Substitutions in a minibinder against an archaeal QdtA cupin domain protein

The starting design is an 85-residue minibinder that has no reliably predicted position on its target, the sugar 3,4-ketoisomerase QdtA cupin domain-containing protein from a Nitrosopumilaceae archaeon. All structures and binding outcomes here come from computed models of the complex, not from measurement.

Target sequence, possibly a single domain of the protein: MKPPRVEDLPRRIDLERHVTRSTGDRAPNGHLTVVWRDWDEILDHPPRMVYLTSVDKGGRKGPHLHLRRNSYFLCTGGAVVFVIRTGGGYQEIKLSESDAAMVYVPRNFASAHVNISDGPSQVLALADLAWRPDDNEMENVEFDGYDWGKWAAGAG

Starting binder, the first parent sequence: MIKKQVILLEKKDGDYIVYAYAFEIEENDKTYYIYIILVEKDKKFNLYSPIKNKRIKKYLPEILELLKKKYPDYEYGELEFYKSR

Predicted complex (target, then binder):
């Protein structure tokens, strides 16, 4: 008897990152982080829309529930915490601009992110379904009883 | 060390019950996650993870201790990795 297929679940995904070097003296001069490439097997749901979204200090995006869209999120500015509603509670995943990582949020998992930095935050998103104005694919939801205030005081 | 565990999913799939957990690990001021899926049938858990890495091997004994406290009357199979991309 075969077991059932394991469900697609929200998770942190580590990204490939390389030190880069000056062509002159070969001194380290930065990094290259691979977000996605067409032969990369770390994304089960290749993107059909890529976008940037910002959140002002003290702000939050969501919570949103996507019924068909799967999304990958990378912090490109400041720091955020992703809050993902699960069957038994909430998974909270912090990312900063210095992390070579994404948060994967599959469809049917409601999620939000909160700016926990001392300035604006920015997130790059890769989504496997492009937004359309009339498709009823996304719902605004509430995380009843969730204490958003814990991110305002010493969130970092 | 493991800072907390979070259930991500509980669902019934035919004769099976599926539980998915994330275990939050703190190392060197960074947070990492270990994902363990329990597939239950007939009082036995088969264990799976979507990610093969050395942190799973390091923390699996503690993870099993935590799971056995929560589900004490079950048989536990060996951890298997399923296809990662």
């Amino acid at each position: 008897m075969k077991p059932p297929r394991v469900e697609d679940l929200p998770r942190r995904i580590d990204l490939e990152r390389h030190v880069t070097r000056s062509t002159g003296d070969r001194a380290p001069n930065g990094h290259l982080t691979v977000v996605w490439r067409d032969w990369d097997e770390i994304l089960d749901h290749p993107p059909r829309m890529v976008y940037l979204t910002s959140v002002d200090k003290g702000g939050r995006k969501g919570p949103h529930l996507h019924l068909r869209r799967n999304s990958y999120f990378l912090c490109t500015g400041g720091a955020v915490v992703f809050v993902i509603r699960t069957g038994g509670g909430y998974q909270e995943i912090k990312l900063s601009e210095s992390d070579a990582a994404m948060v994967y949020v599959p469809r049917n998992f409601a999620s939000a992110h909160v700016n926990i930095s001392d300035g604006p935050s920015q997130v790059l998103a890769l989504a496997d379904l492009a937004w359309r104005p009339d498709d009823n694919e996304m719902e605004n939801v509430e995380f009843d009883g969730y204490d958003w205030g814990k991110w305002a005081a010493g969130a970092g | 060390m493991i800072k907390k565990q979070v259930i991500l999913l509980e669902k019934k799939d035919g004769d099976y019950i599926v539980y998915a957990y994330a275990f939050e690990i703190e190392e060197n001021d960074k947070t990492y996650y270990i994902y363990i899926i329990l597939v239950e049938k007939d009082k036995k858990f088969n264990l799976y993870s979507p990610i093969k890495n050395k942190r799973i091997k390091k923390y699996l004994p503690e993870i099993l201790e935590l799971l056995k406290k929560k589900y004490p009357d079950y048989e536990y199979g060996e951890l298997e990795f399923y296809k990662s991309r």

1. L8F gives a poorer predicted binder. An aromatic ring replaces the branched Leu8 in the binder's first strand, but neither version docks convincingly, so contacts cannot explain the loss.

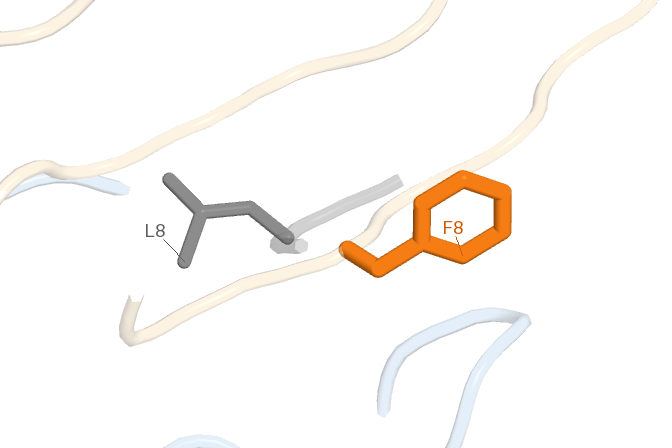
L8F with the old binder overlaid on the new pose, the old side chain gray and the new one orange; target residues, blue in close-ups, are too distant to appear here. The close-ups each come from a single predicted structure, whose polar contacts are dashed; some don't hold up in repeat predictions, and the text doesn't count them.

2. Y35F also makes a poorer predicted binder. This substitution in the third strand keeps the ring and removes the hydroxyl. That suggests the hydroxyl is useful, although the docking is too uncertain to identify a partner for it.

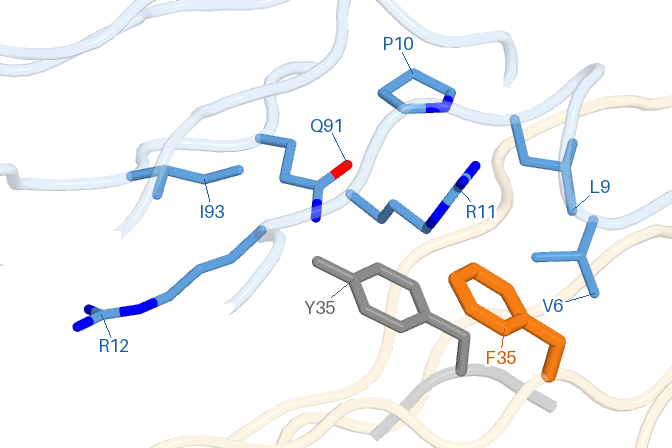
Y35F, with target residues including Arg11, Arg12 and Gln91.

3. Y33M leaves predicted binding about the same. A flexible thioether replaces an aromatic side chain in the third strand, and the binder's placement remains unresolved. The parent sequence keeps Tyr33.

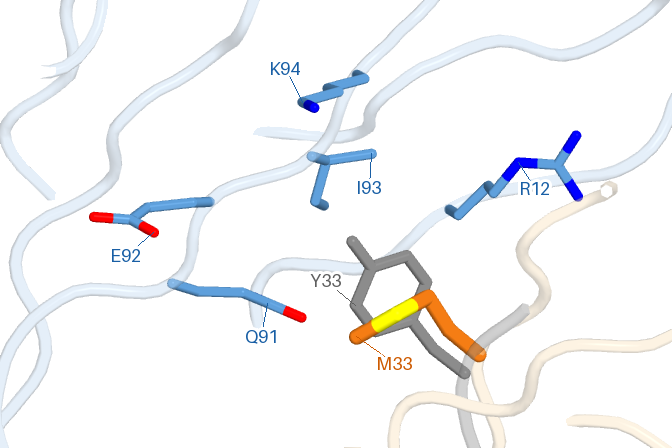
Y33M beside target Arg12, Gln91, Glu92, Ile93 and Lys94.

4. With Y35S, the mutant is a poorer predicted binder. Serine offers a hydroxyl without tyrosine's reach or packing surface. Neither complex is dependable, but a hydroxyl alone appears insufficient here.

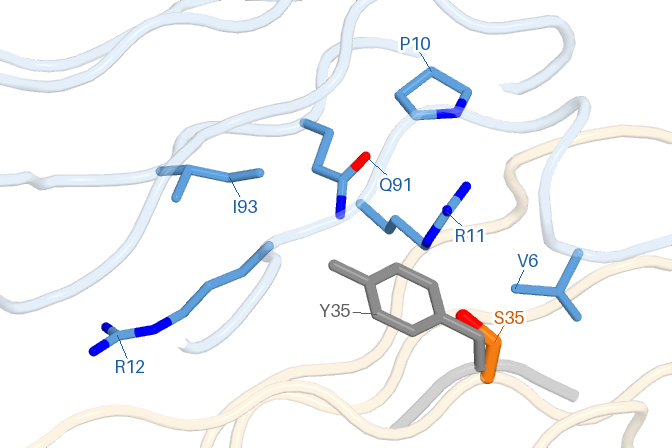
Y35S and the target around Pro10, Arg11, Arg12 and Gln91.

5. Y35H is a poorer predicted binder as well. Histidine is aromatic and can form hydrogen bonds, but it is shorter than tyrosine. There are still no trustworthy contacts to compare, and Tyr35 stays in the binder.

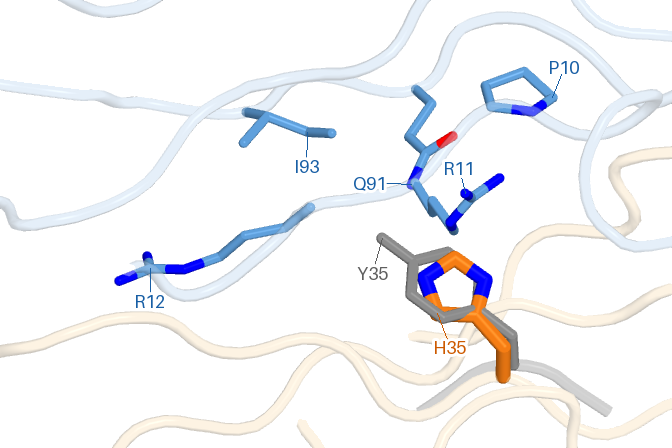
Y35H near target Pro10, Arg11, Arg12, Gln91 and Ile93.

6. Y32W makes little difference to predicted binding. The larger ring in the third strand does not settle how the binder sits, and the substitution is not carried forward.

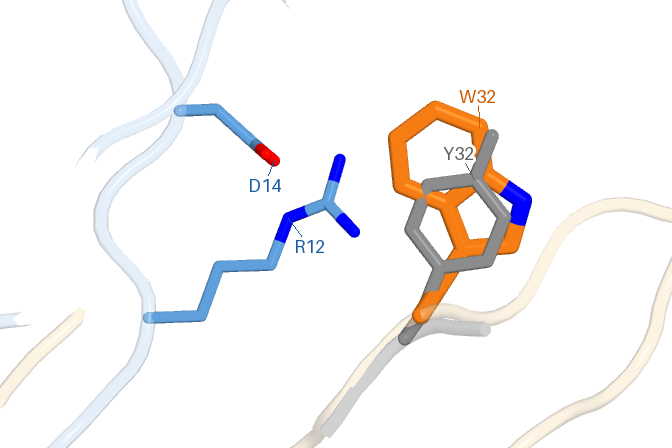
Y32W alongside target Arg12 and Asp14.

7. Y16F is about as good a predicted binder as the parent sequence. Removing this hydroxyl from the second strand leaves the docking uncertain, so the tyrosine is retained.

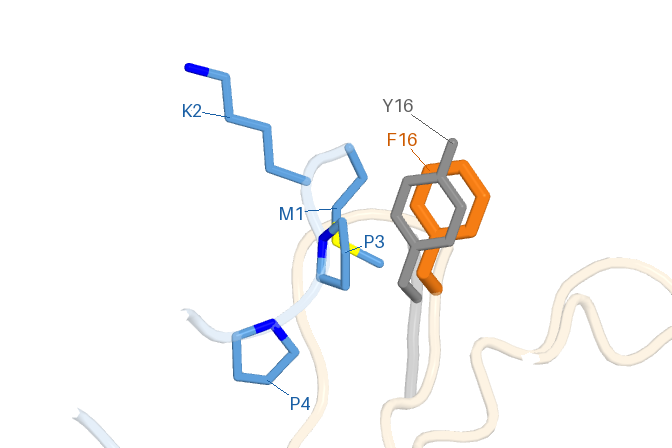
Y16F with target Met1, Lys2, Pro3 and Pro4.

8. After R85Y, predicted binding is essentially unchanged. The binder's last residue, in a loop, trades a positive charge for an aromatic ring without producing a well-defined complex. The starting design remains the parent sequence.

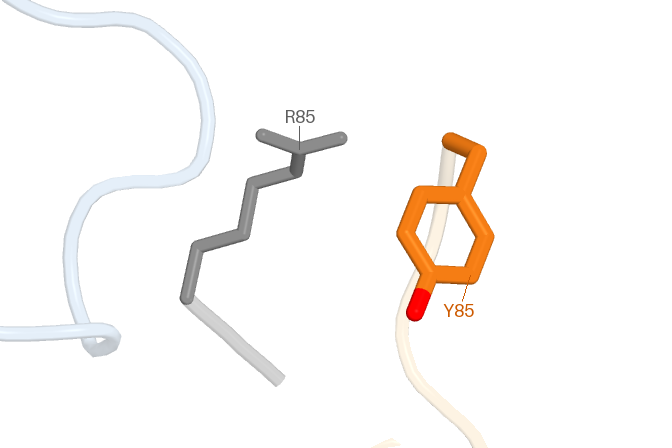
R85Y with the old binder overlaid on the new pose and no target residue near enough to draw.

9. I7F yields a better predicted binder, and the complex now has a credible arrangement. The binder's new Phe7, in the first strand, rests against Gly88 in a target loop. Glycine leaves the backbone exposed, and a flat ring may cover that surface better than branched isoleucine can. This mutant becomes the parent sequence.

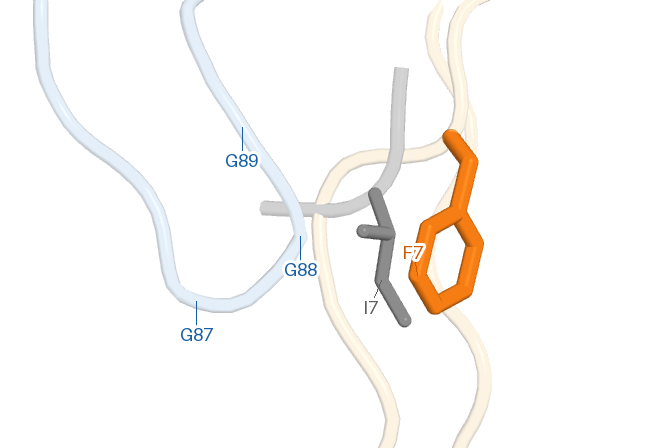
I7F next to target Gly87, Gly88 and Gly89.

10. I37L is a better predicted binder than its parent sequence. In the binder's third strand, Ile37 touches target Val6 and Leu9, whereas Leu37 touches only Leu9. Elsewhere, binder Lys83 gains a salt bridge to target Glu41. The local packing does not explain the gain, though moving the side chain's branch point may let the binder sit more comfortably. I37L is carried forward with I7F.

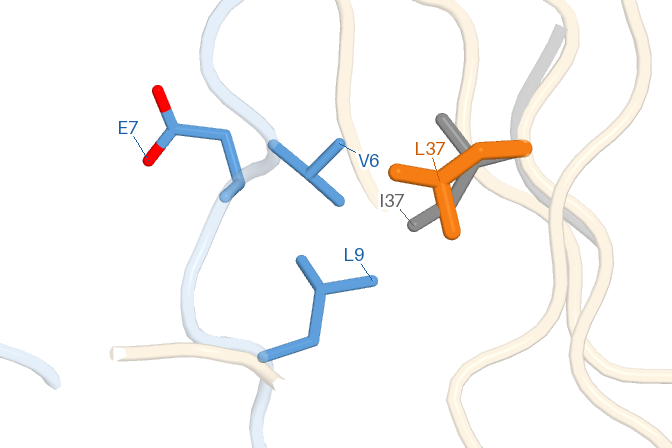
I37L with target Val6, Glu7 and Leu9.

11. Y35H, tried on this updated parent sequence, is a far poorer predicted binder. Binder Tyr35 lies against target Arg11 and hydrogen bonds to Gln91 and the backbone of Arg12. With histidine, the binder loses its defined placement. The shorter ring probably cannot provide the same packing and hydrogen bonding together, which would also fit the earlier phenylalanine and serine results.

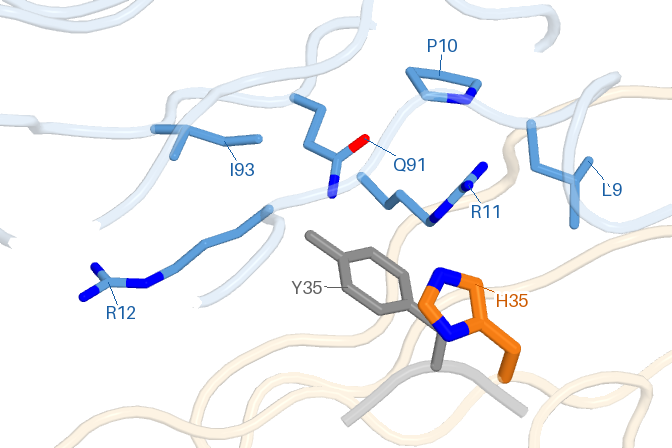
Y35H among target residues including Leu9, Arg11, Arg12 and Gln91.

12. L8H produces a much poorer predicted binder. Binder Leu8 nestles against target Thr86 and Gln91, while its backbone hydrogen bonds to Thr86 and Gly88. The mutant no longer docks reliably. A rigid, polar ring may fit badly where leucine sits and disturb that backbone pairing.

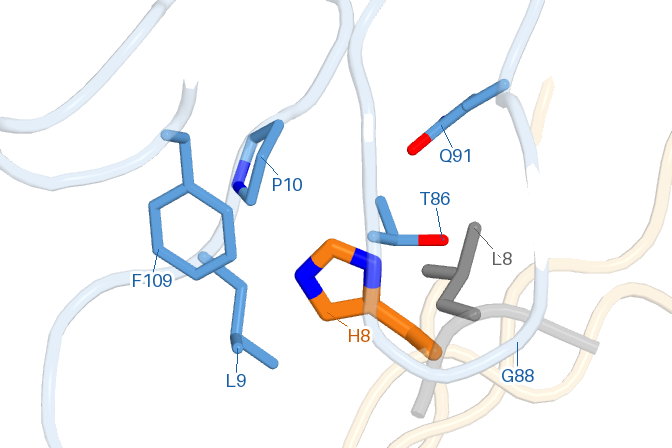
L8H with nearby target residues, including Leu9, Thr86, Gly88 and Gln91.

13. The A22F mutant is a far poorer predicted binder. Ala22, in the binder's second strand, only grazes target Gln91, and with phenylalanine no convincing complex emerges. The likely reason is that the ring needs more room than this position offers.

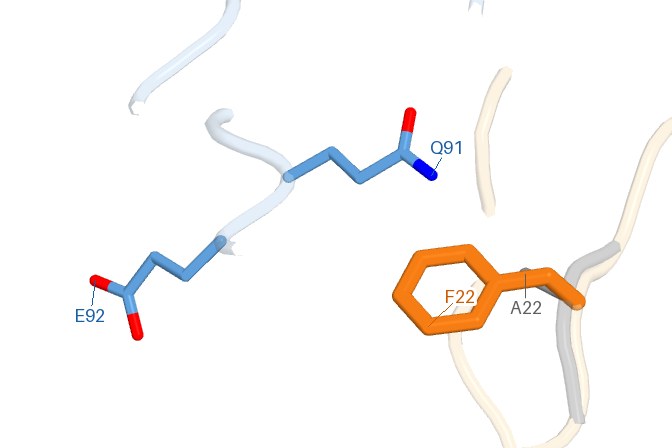
A22F beside target Gln91 and Glu92.

14. F7H makes a poorer predicted binder. His7 still contacts target Gly88, and its backbone takes over the hydrogen bonds to Thr86 and Gly88 from binder Leu8, which now pairs with target Gly87. Binder Lys4 gains a salt bridge to target Glu92 and binder Val6 meets target Gln91, while binder Pro50 loses contact with target Arg11. These mixed changes do not clearly explain the loss. Phenylalanine's larger, less polar face may suit the glycine loop better, and it stays.

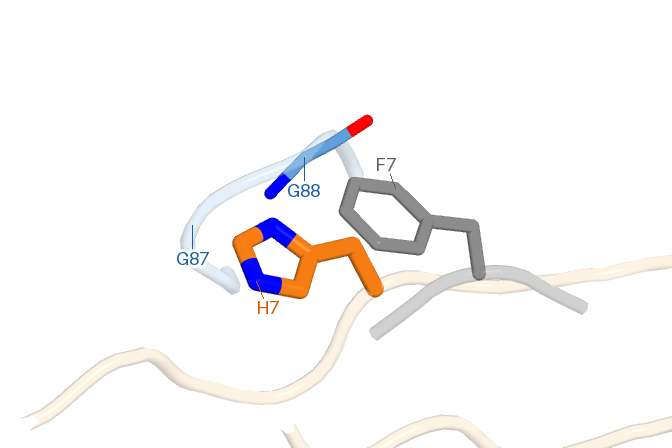
F7H next to target Gly87 and Gly88.

15. A22V gives a far better predicted binder. Where alanine only brushes target Gln91, valine packs against it, and the binder shifts. Binder Lys4 gains a salt bridge to target Glu92, and Phe7 adds contact with target Gly87 and a backbone hydrogen bond to Thr86. Binder Leu8 gives up its backbone bonds to target Thr86 and Gly88, and binder Lys11 loses its salt bridge to target Glu7. Valine plausibly fills a space too large for alanine and too small for phenylalanine. Several of the same rearrangements accompany F7H, so they are unlikely to explain the gain alone. A22V joins the parent sequence.

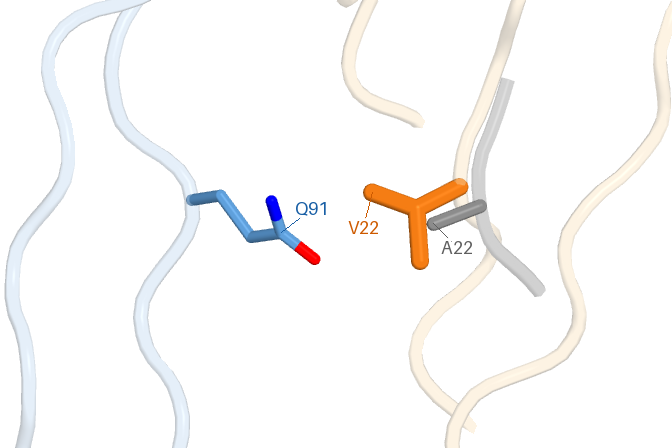
A22V with target Gln91.

16. L8Y results in a much poorer predicted binder and is not kept. In the parent sequence, Leu8 sits among target Leu9, Thr86 and Gln91 and pairs its backbone with Gly87. Tyrosine leaves the docking unresolved. Since phenylalanine and histidine also lose here, ring shape seems a more likely problem than polarity alone.

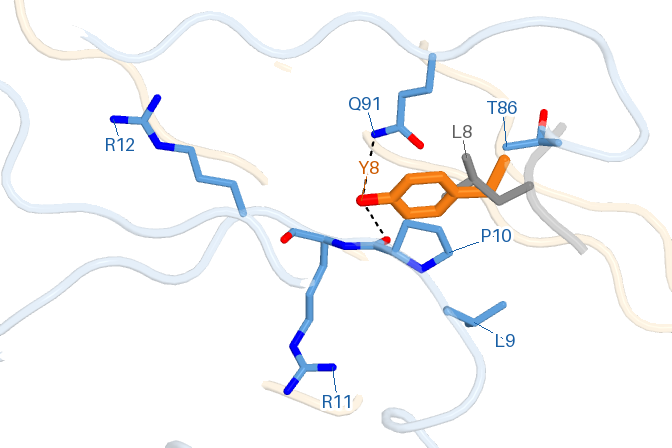
L8Y among target residues including Leu9, Thr86 and Gln91.

The best design overall carries I7F, I37L and A22V. It is a far better predicted binder than the starting design, with a confidently modelled interface.

Final sequence: MIKKQVFLLEKKDGDYIVYAYVFEIEENDKTYYIYILLVEKDKKFNLYSPIKNKRIKKYLPEILELLKKKYPDYEYGELEFYKSR

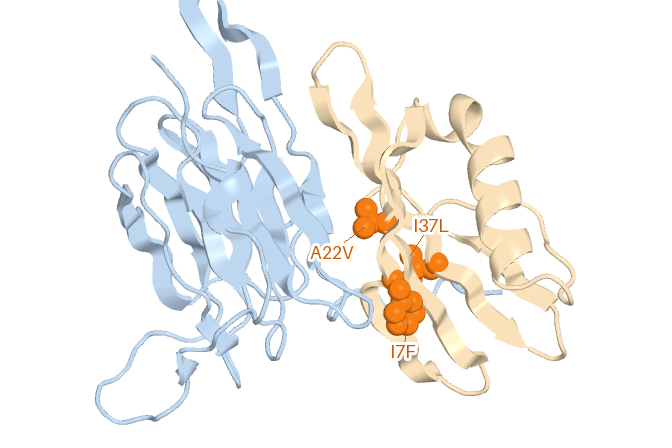
The whole final complex, with the target pale blue, the binder pale orange and the side chains changed by I7F, I37L and A22V as orange spheres.

For this target, the predictions favor a binder whose first strand pairs with the backbone of the target loop from Thr86 to Gly88. Binder position 7 does best with a nonpolar aromatic ring against the glycines, position 8 with leucine, and position 22 with a compact valine against target Gln91. Position 35 favors tyrosine, whose ring and hydroxyl suit the surface around target Arg11, Arg12 and Gln91. Leucine is preferred to isoleucine at position 37. In the final model it contacts target Pro4, joining binder Val18, Val39, Tyr48 and Tyr82 around the target's proline-rich N-terminus.

Binder Lys4, Lys11 and Arg85 form modelled salt bridges with target Glu92, Asp8 and Asp44, respectively, although no mutant establishes their individual value. Likewise, binder Tyr16, Tyr33 and Arg85 all touch the target in the final model, so their neutral substitutions in a poorly docked parent sequence do not show that they are dispensable. The predictions argue against aromatic rings at binder position 8, histidine at 7, a bulky ring at 22, and replacing Tyr35 with anything that shortens its reach or removes its hydroxyl.